Biochemist: Which surface of the target, a TNase-like domain-containing protein from Chloroflexota, does this 92-residue minibinder cover?

The target sequence is: MYTYKASVIRVVDGDTVYVDVDLGFYLRQVMKLRLKGINTPEIRGPERPEGLKAKQFVEKTLAQCPAVVVKTDKIGKYGRYVAEVWYLPGSDDPQAILTQGQNLNQVLLEQGLARPLD

The starting binder is: GKNEKIIDILKVGDYTVEVYIEDGEFKARPKVPKDLSFEEIIEISKKVGLKLLKKFKVKEVSIPPPEYSGNEEDEEIEEIFYLKNPEELLNQ

Computed backbone of the complex, before any changes:
Amino acid sequence: MYTYKASVIRVVDGDTVYVDVDLGFYLRQVMKLRLKGINTPEIRGPERPEGLKAKQFVEKTLAQCPAVVVKTDKIGKYGRYVAEVWYLPGSDDPQAILTQGQNLNQVLLEQGLARPLD
Amino acid sequence: GKNEKIIDILKVGDYTVEVYIEDGEFKARPKVPKDLSFEEIIEISKKVGLKLLKKFKVKEVSIPPPEYSGNEEDEEIEEIFYLKNPEELLNQ
């Protein structure tokens, strides 16, 4: 399991985000992440009202975060990586985020905005 | 338009990286295996990116996600490294 400091660029829907991964040394790499182990309702079609609730929650939550920590476990392939996203509102310190923050994947489940993937 | 000009070819580990100018932008492109893990692609990006930063004295290297081509049978993908503002670094 590896951890990376990143900032959020865009929320696609409740379980999909783009982040700018800080590689140090003036290197920036944008990655599309799928939140591991959960599924949020689709933002198109009949599920749209519930999908938008999940998306808006993620947008509001991550808007308070100058940085996040991405935890990966080698699932996925280029352009389709899955991860956990950890956050602590107002913090850009990876150590504080990991020790005092929250797991967004788990928060979405607890809020009833996502379902577990099998 | 599509008039790219190759200005260098680098070897970084096992990868050949073309450095080129296209539409006024400095770019570099390796081809990487499609099935690399997150950690593996990050390590390649670091190695290639650091070499580009040092050799061309650029301010920043950024690597957007590749555009999806729809060709699921390709075993490799082409990362595009954008090399930002080499002249700015010289003028600072």

Structural biologist: It covers a patch of strands and loops rich in aromatic and aliphatic side chains. The binder's helix 1 lies against target Y4, L23 and M31, its strand 4 pairs with the target backbone from Y26 to V30, and its loops and strand 5 gather around target Y78. All the structures and binding effects we discuss are computed, not measured.

Biochemist: What does S45D do to the binder?

Structural biologist: Predicted binding is sharply reduced. S45, in helix 1, hydrogen-bonds to target Q29, whereas the aspartate mutant cannot be placed reliably on the target. Burying a charge where a small hydroxyl sat is probably costly. The starting design remains the incumbent, our best so far.

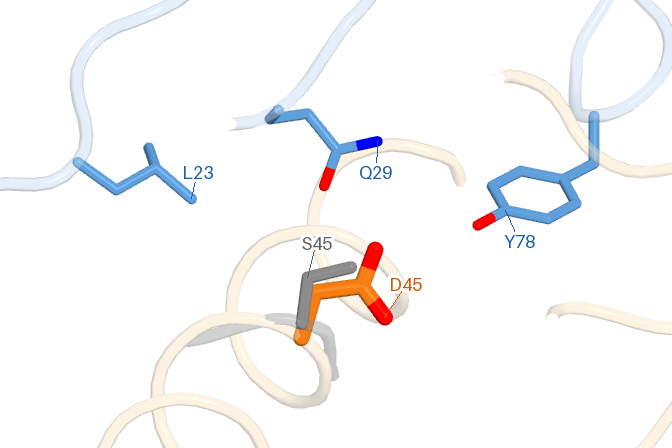
S45D near target L23, Q29 and Y78, with the old side chain gray, the new one orange and target residues blue. Only one of the repeated predictions is pictured each time, with dashes for its possible hydrogen bonds; a bond that most other predictions lack is treated as absent in the text.

Biochemist: How about L36K?

Structural biologist: That substitution is expected to hurt. This loop residue hydrogen-bonds to target Y81 through its backbone, and lysine keeps the bond, so the contacts don't explain the loss.

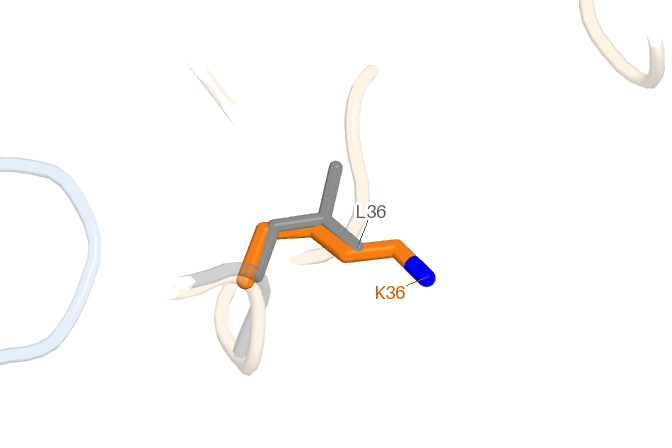
L36K, with no target residue close enough to draw.

Biochemist: And L53Y?

Structural biologist: It is predicted to destabilize the complex severely. Leucine rests against target L27 from helix 1, but with tyrosine no convincing binding arrangement emerges. The larger ring and its hydroxyl may fit this nonpolar contact poorly.

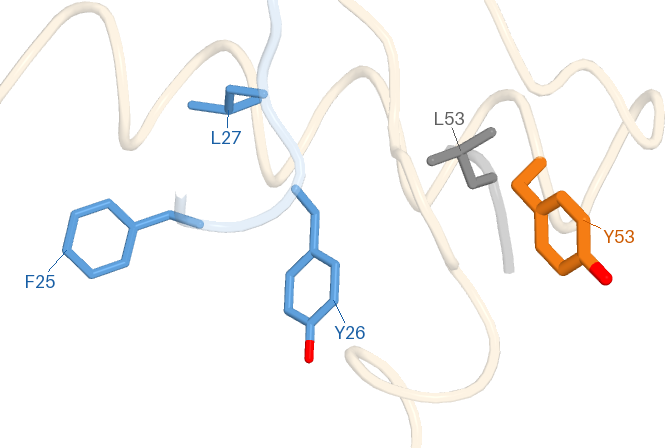
L53Y beside target F25, Y26 and L27.

Biochemist: What happens with E60R?

Structural biologist: Expected affinity falls steeply. E60, on strand 4, only grazes target Y26 and R28, and the mutant's position on the target is uncertain. Reversing the charge plausibly introduces repulsion from R28.

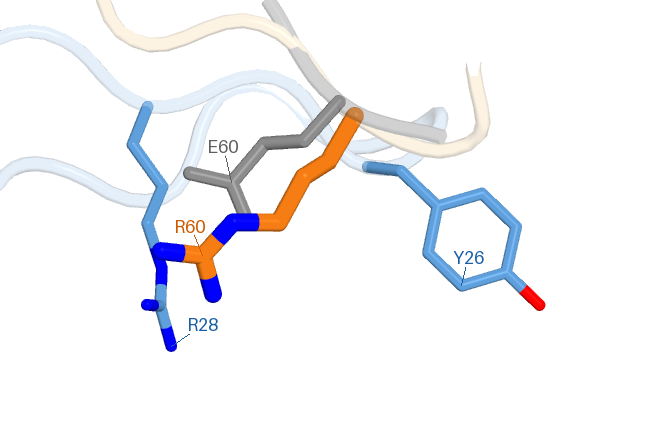
E60R with target Y26 and R28.

Biochemist: How does E39W fare?

Structural biologist: Predicted binding is reduced. In helix 1, the glutamate lies against target Y2 and hydrogen-bonds to T72. The mutant gives no dependable model of the complex, so I can only infer that a bulky indole is a poor substitute for that hydrogen-bond acceptor.

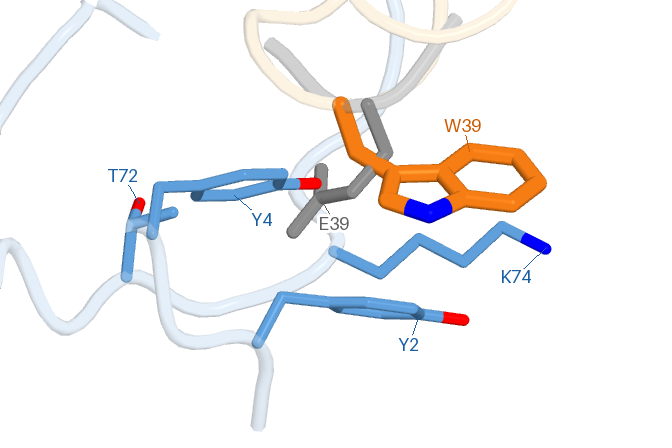
E39W among target Y2, Y4, T72 and K74.

Biochemist: What about N71K?

Structural biologist: It is expected to help, and this mutant becomes the incumbent. Neither residue at this loop position touches the target consistently. Elsewhere, binder I42 gains contact with target V21, and binder P65 and P66 with target M31, while binder E79 loses its hydrogen bond to target Q29. The benefit seems indirect, perhaps through loop shape or charge.

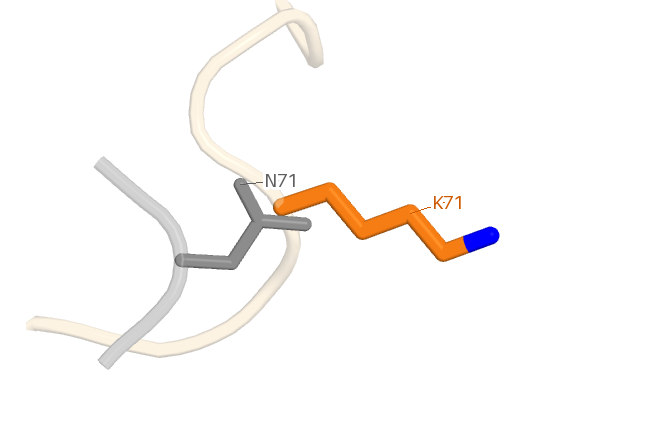
N71K, with no target residue near enough to show.

Biochemist: On that background, what does P30T+L50E do?

Structural biologist: Predicted binding is greatly improved, so both substitutions join N71K in the incumbent. Position 30 is in strand 3 and position 50 in helix 1. Although L50 touches target F25 in the starting design, neither position has a persistent target contact just before or after this change.

Elsewhere, the backbone of binder S37 gains a hydrogen bond to target Y81, binder I42 trades target V21 for M31, and binder P66 reaches target G79. Binder F38 and L53 lose contact with target L33 and L27, respectively. The binder may settle differently, but neither substitution can be credited alone.

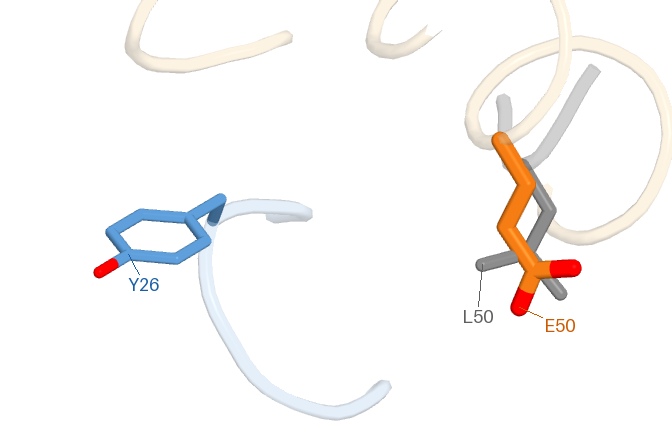
L50E and target Y26.

Biochemist: And F38M+I63N?

Structural biologist: That pair is expected to reduce affinity greatly. In helix 1, methionine keeps the phenylalanine's contacts with target Y4, M31, T72 and Y81 and adds L33. On strand 4, asparagine preserves the backbone pairing and hydrogen-bonds to target Q29, where isoleucine packed. However, binder K34 and L36 lose their backbone bonds to target Y78 and Y81. Either substitution might disturb the fit, despite the new contacts.

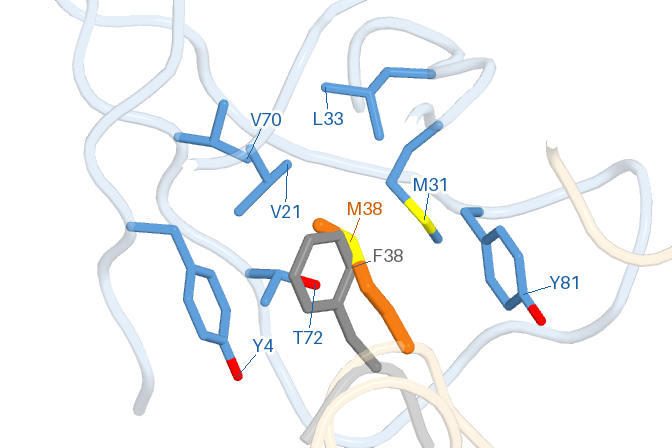
F38M surrounded by target Y4, V21, M31, L33, V70, T72 and Y81.

Biochemist: What is the prediction for S45M?

Structural biologist: A large drop in modelled affinity. Methionine lacks the hydroxyl that bonds to target Q29, and the mutant has no reliable docked position. Since both aspartate and uncharged methionine fare badly, the site may need serine's small size as well as its hydrogen bond.

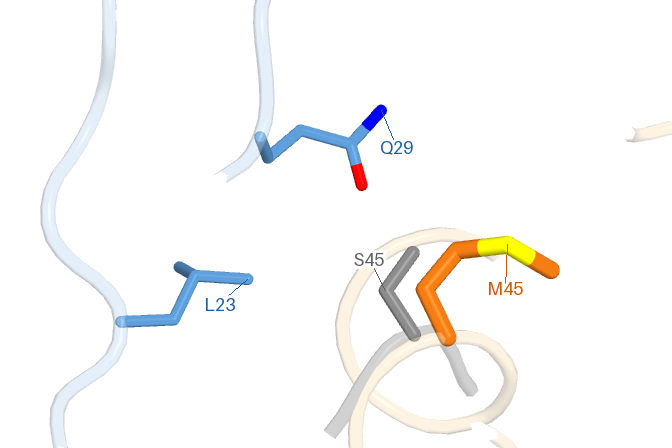
S45M next to target L23 and Q29.

Biochemist: How does K11Q+I41V compare?

Structural biologist: Predicted binding is essentially unchanged, and the incumbent stays. Position 11, in strand 1, makes no lasting target contact either way. In helix 1, valine touches target Y78 and Y81 just as isoleucine does, and neighbouring I42 picks up target Q29. The shorter branched side chain appears sufficient.

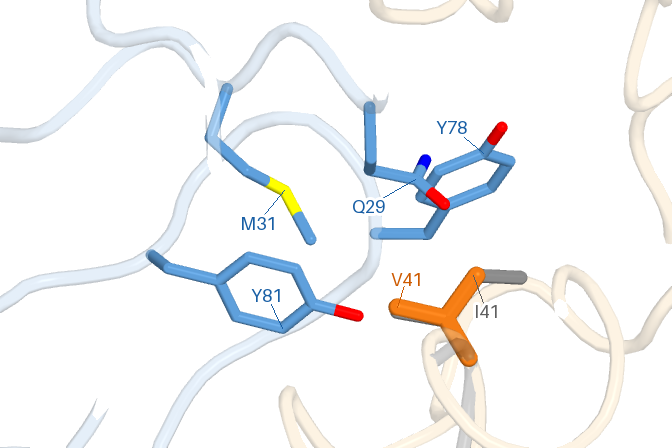
I41V with target Q29, M31, Y78 and Y81.

Biochemist: What about S45F+E60Q?

Structural biologist: The complex is predicted to be much less stable, with no trustworthy bound arrangement. In the incumbent, S45 bonds to target Q29, and E60 now lies against target R28 in a salt bridge. Phenylalanine probably crowds the serine's site, while glutamine removes the charge that pairs with R28. Their effects can't be separated here.

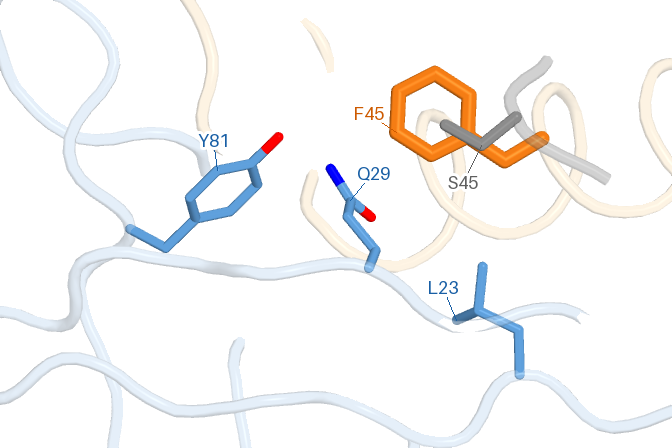
S45F near target L23, Q29 and Y81.

Biochemist: And P66K+E79L?

Structural biologist: Together they are expected to hurt badly. Loop residue P66 touches target Y78 and G79, but lysine retains only Y78. Position 79, in strand 5, meets target Y78 with either side chain. Binder V32, I41 and I42 also lose some packing, and binder K34 comes close to the like-charged target K77. Proline's rigidity may help hold the interface in place, though E79L could contribute to the loss.

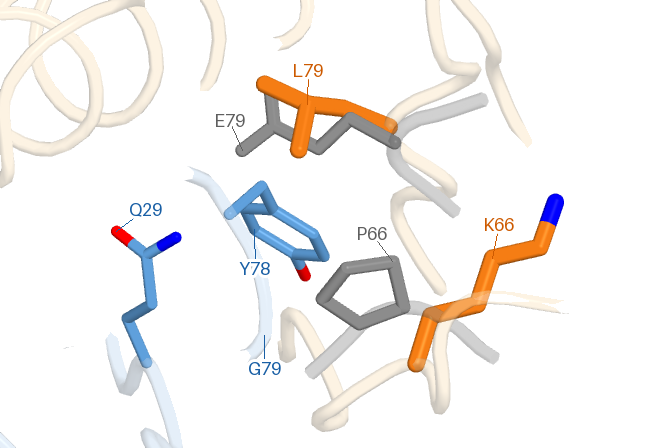
P66K+E79L with target Q29, Y78 and G79.

Biochemist: What comes of I42S+Y68E?

Structural biologist: Predicted binding is reduced. From helix 1, I42 nestles against target Y4, L23 and M31, which serine scarcely reaches, and binder K46 also loses target L23. Loop residue Y68 hydrogen-bonds to the backbone of target Y78 and leans on R80; glutamate instead forms a salt bridge with target K32. That bridge apparently cannot repay what the pair gives up.

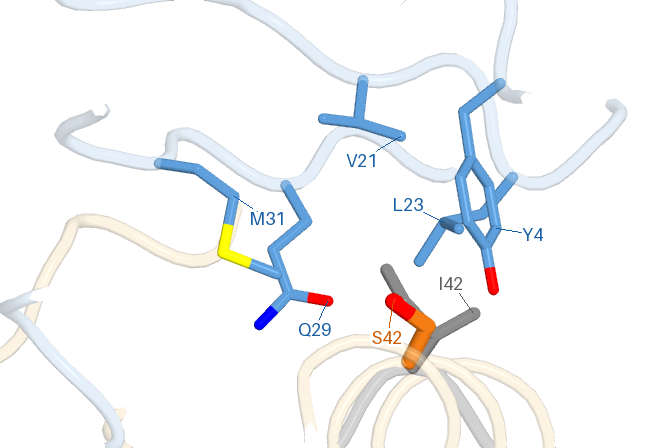
I42S facing target Y4, V21, L23, Q29 and M31.

Biochemist: How does L36H do?

Structural biologist: It is expected to reduce affinity. Histidine packs against target Y81 and hydrogen-bonds to it, in place of leucine's backbone bond. Yet binder K34 and S37 lose their backbone bonds to target Y78 and Y81. Given that lysine is also unfavorable here, leucine may be supporting the shape of the binder's loop.

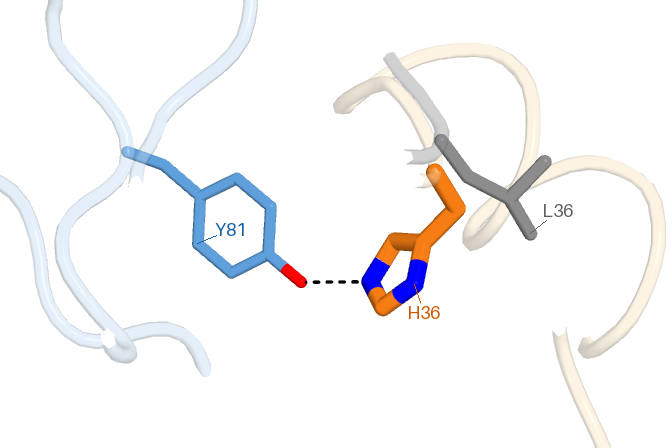
L36H beside target Y81.

Biochemist: What about K34Q+I63K?

Structural biologist: This mutant is predicted to destabilize the complex strongly. Glutamine keeps the loop's backbone bond to target Y78. Lysine keeps the strand pairing and the packing against target Q29, adding a hydrogen bond to it. But binder V32, S37 and I42 lose their respective contacts with target Y78, Y81 and M31. Both mutants with a polar residue at 63 fare poorly, suggesting a nonpolar preference, although neither isolates it.

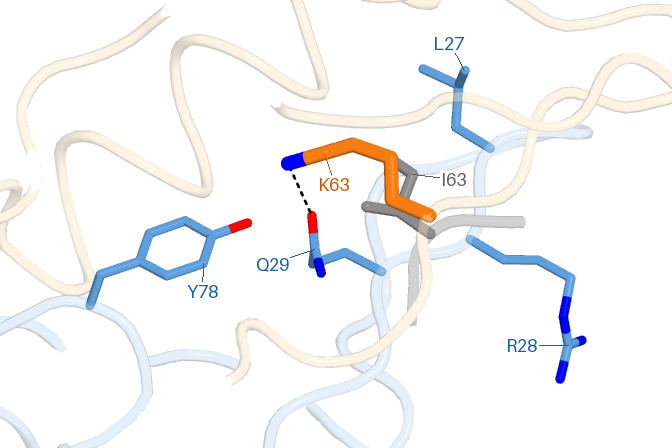
I63K with target L27, R28, Q29 and Y78.

Biochemist: And P66G+Y68E?

Structural biologist: Predicted binding is greatly reduced. Glycine exchanges proline's packing against target Y78 and G79 for a backbone hydrogen bond to Y78. E68 again bridges to target K32, giving up tyrosine's contacts with target Y78 and R80. Binder V32, S37 and I42 lose contacts too. A more flexible loop could be responsible, but so could the missing tyrosine.

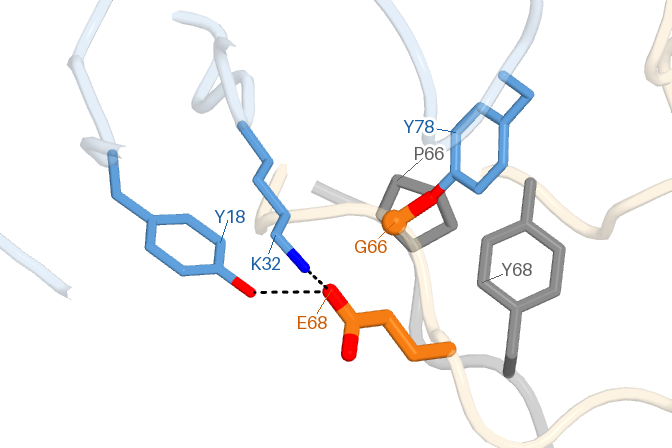
P66G+Y68E near target Y18, K32 and Y78, with the old binder laid onto the new pose.

Biochemist: Which design is best overall?

Structural biologist: The one carrying P30T+L50E+N71K. Its predicted binding is far better than that of the starting design, and its interface is modelled with confidence.

Its sequence is: GKNEKIIDILKVGDYTVEVYIEDGEFKARTKVPKDLSFEEIIEISKKVGEKLLKKFKVKEVSIPPPEYSGKEEDEEIEEIFYLKNPEELLNQ

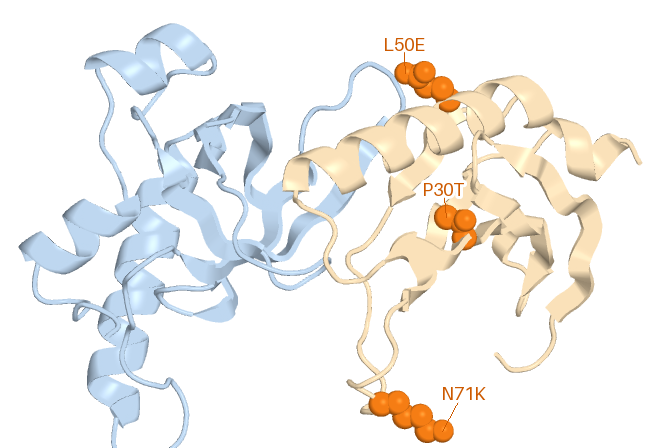
The whole final complex, with the target pale blue, the binder pale orange and the side chains of P30T+L50E+N71K as orange spheres.

Biochemist: So what does this target want from a binder?

Structural biologist: The predictions favor a nonpolar helix face, with binder F38 and I42 covering the patch around target Y4 and M31, and isoleucine or valine at 41 against target Y78 and Y81. On the same helix, they favor leucine at 53, glutamate at 39 for target T72, and a small serine at 45 for target Q29.

Binder V61 and I63 supply the strand pairing, with an acidic residue at 60 facing target R28. The loop from 34 to 37 holds target Y78 and Y81 through its backbone and does best with leucine at 36. Binder P66 and Y68 cover the target's Y78 to R80 loop, and binder E72 forms a salt bridge with R80. The preferences at 38, 41, 42, 63, 66 and 68 rest on paired substitutions, so they are less certain.

The predictions argue against bulk or charge at 45, large aromatics at 39 or 53, positive charge at 60, and trading established packing or backbone bonds for a new polar contact. They favor preserving this interface and varying positions without steady target contact, which is where the computed gains arise.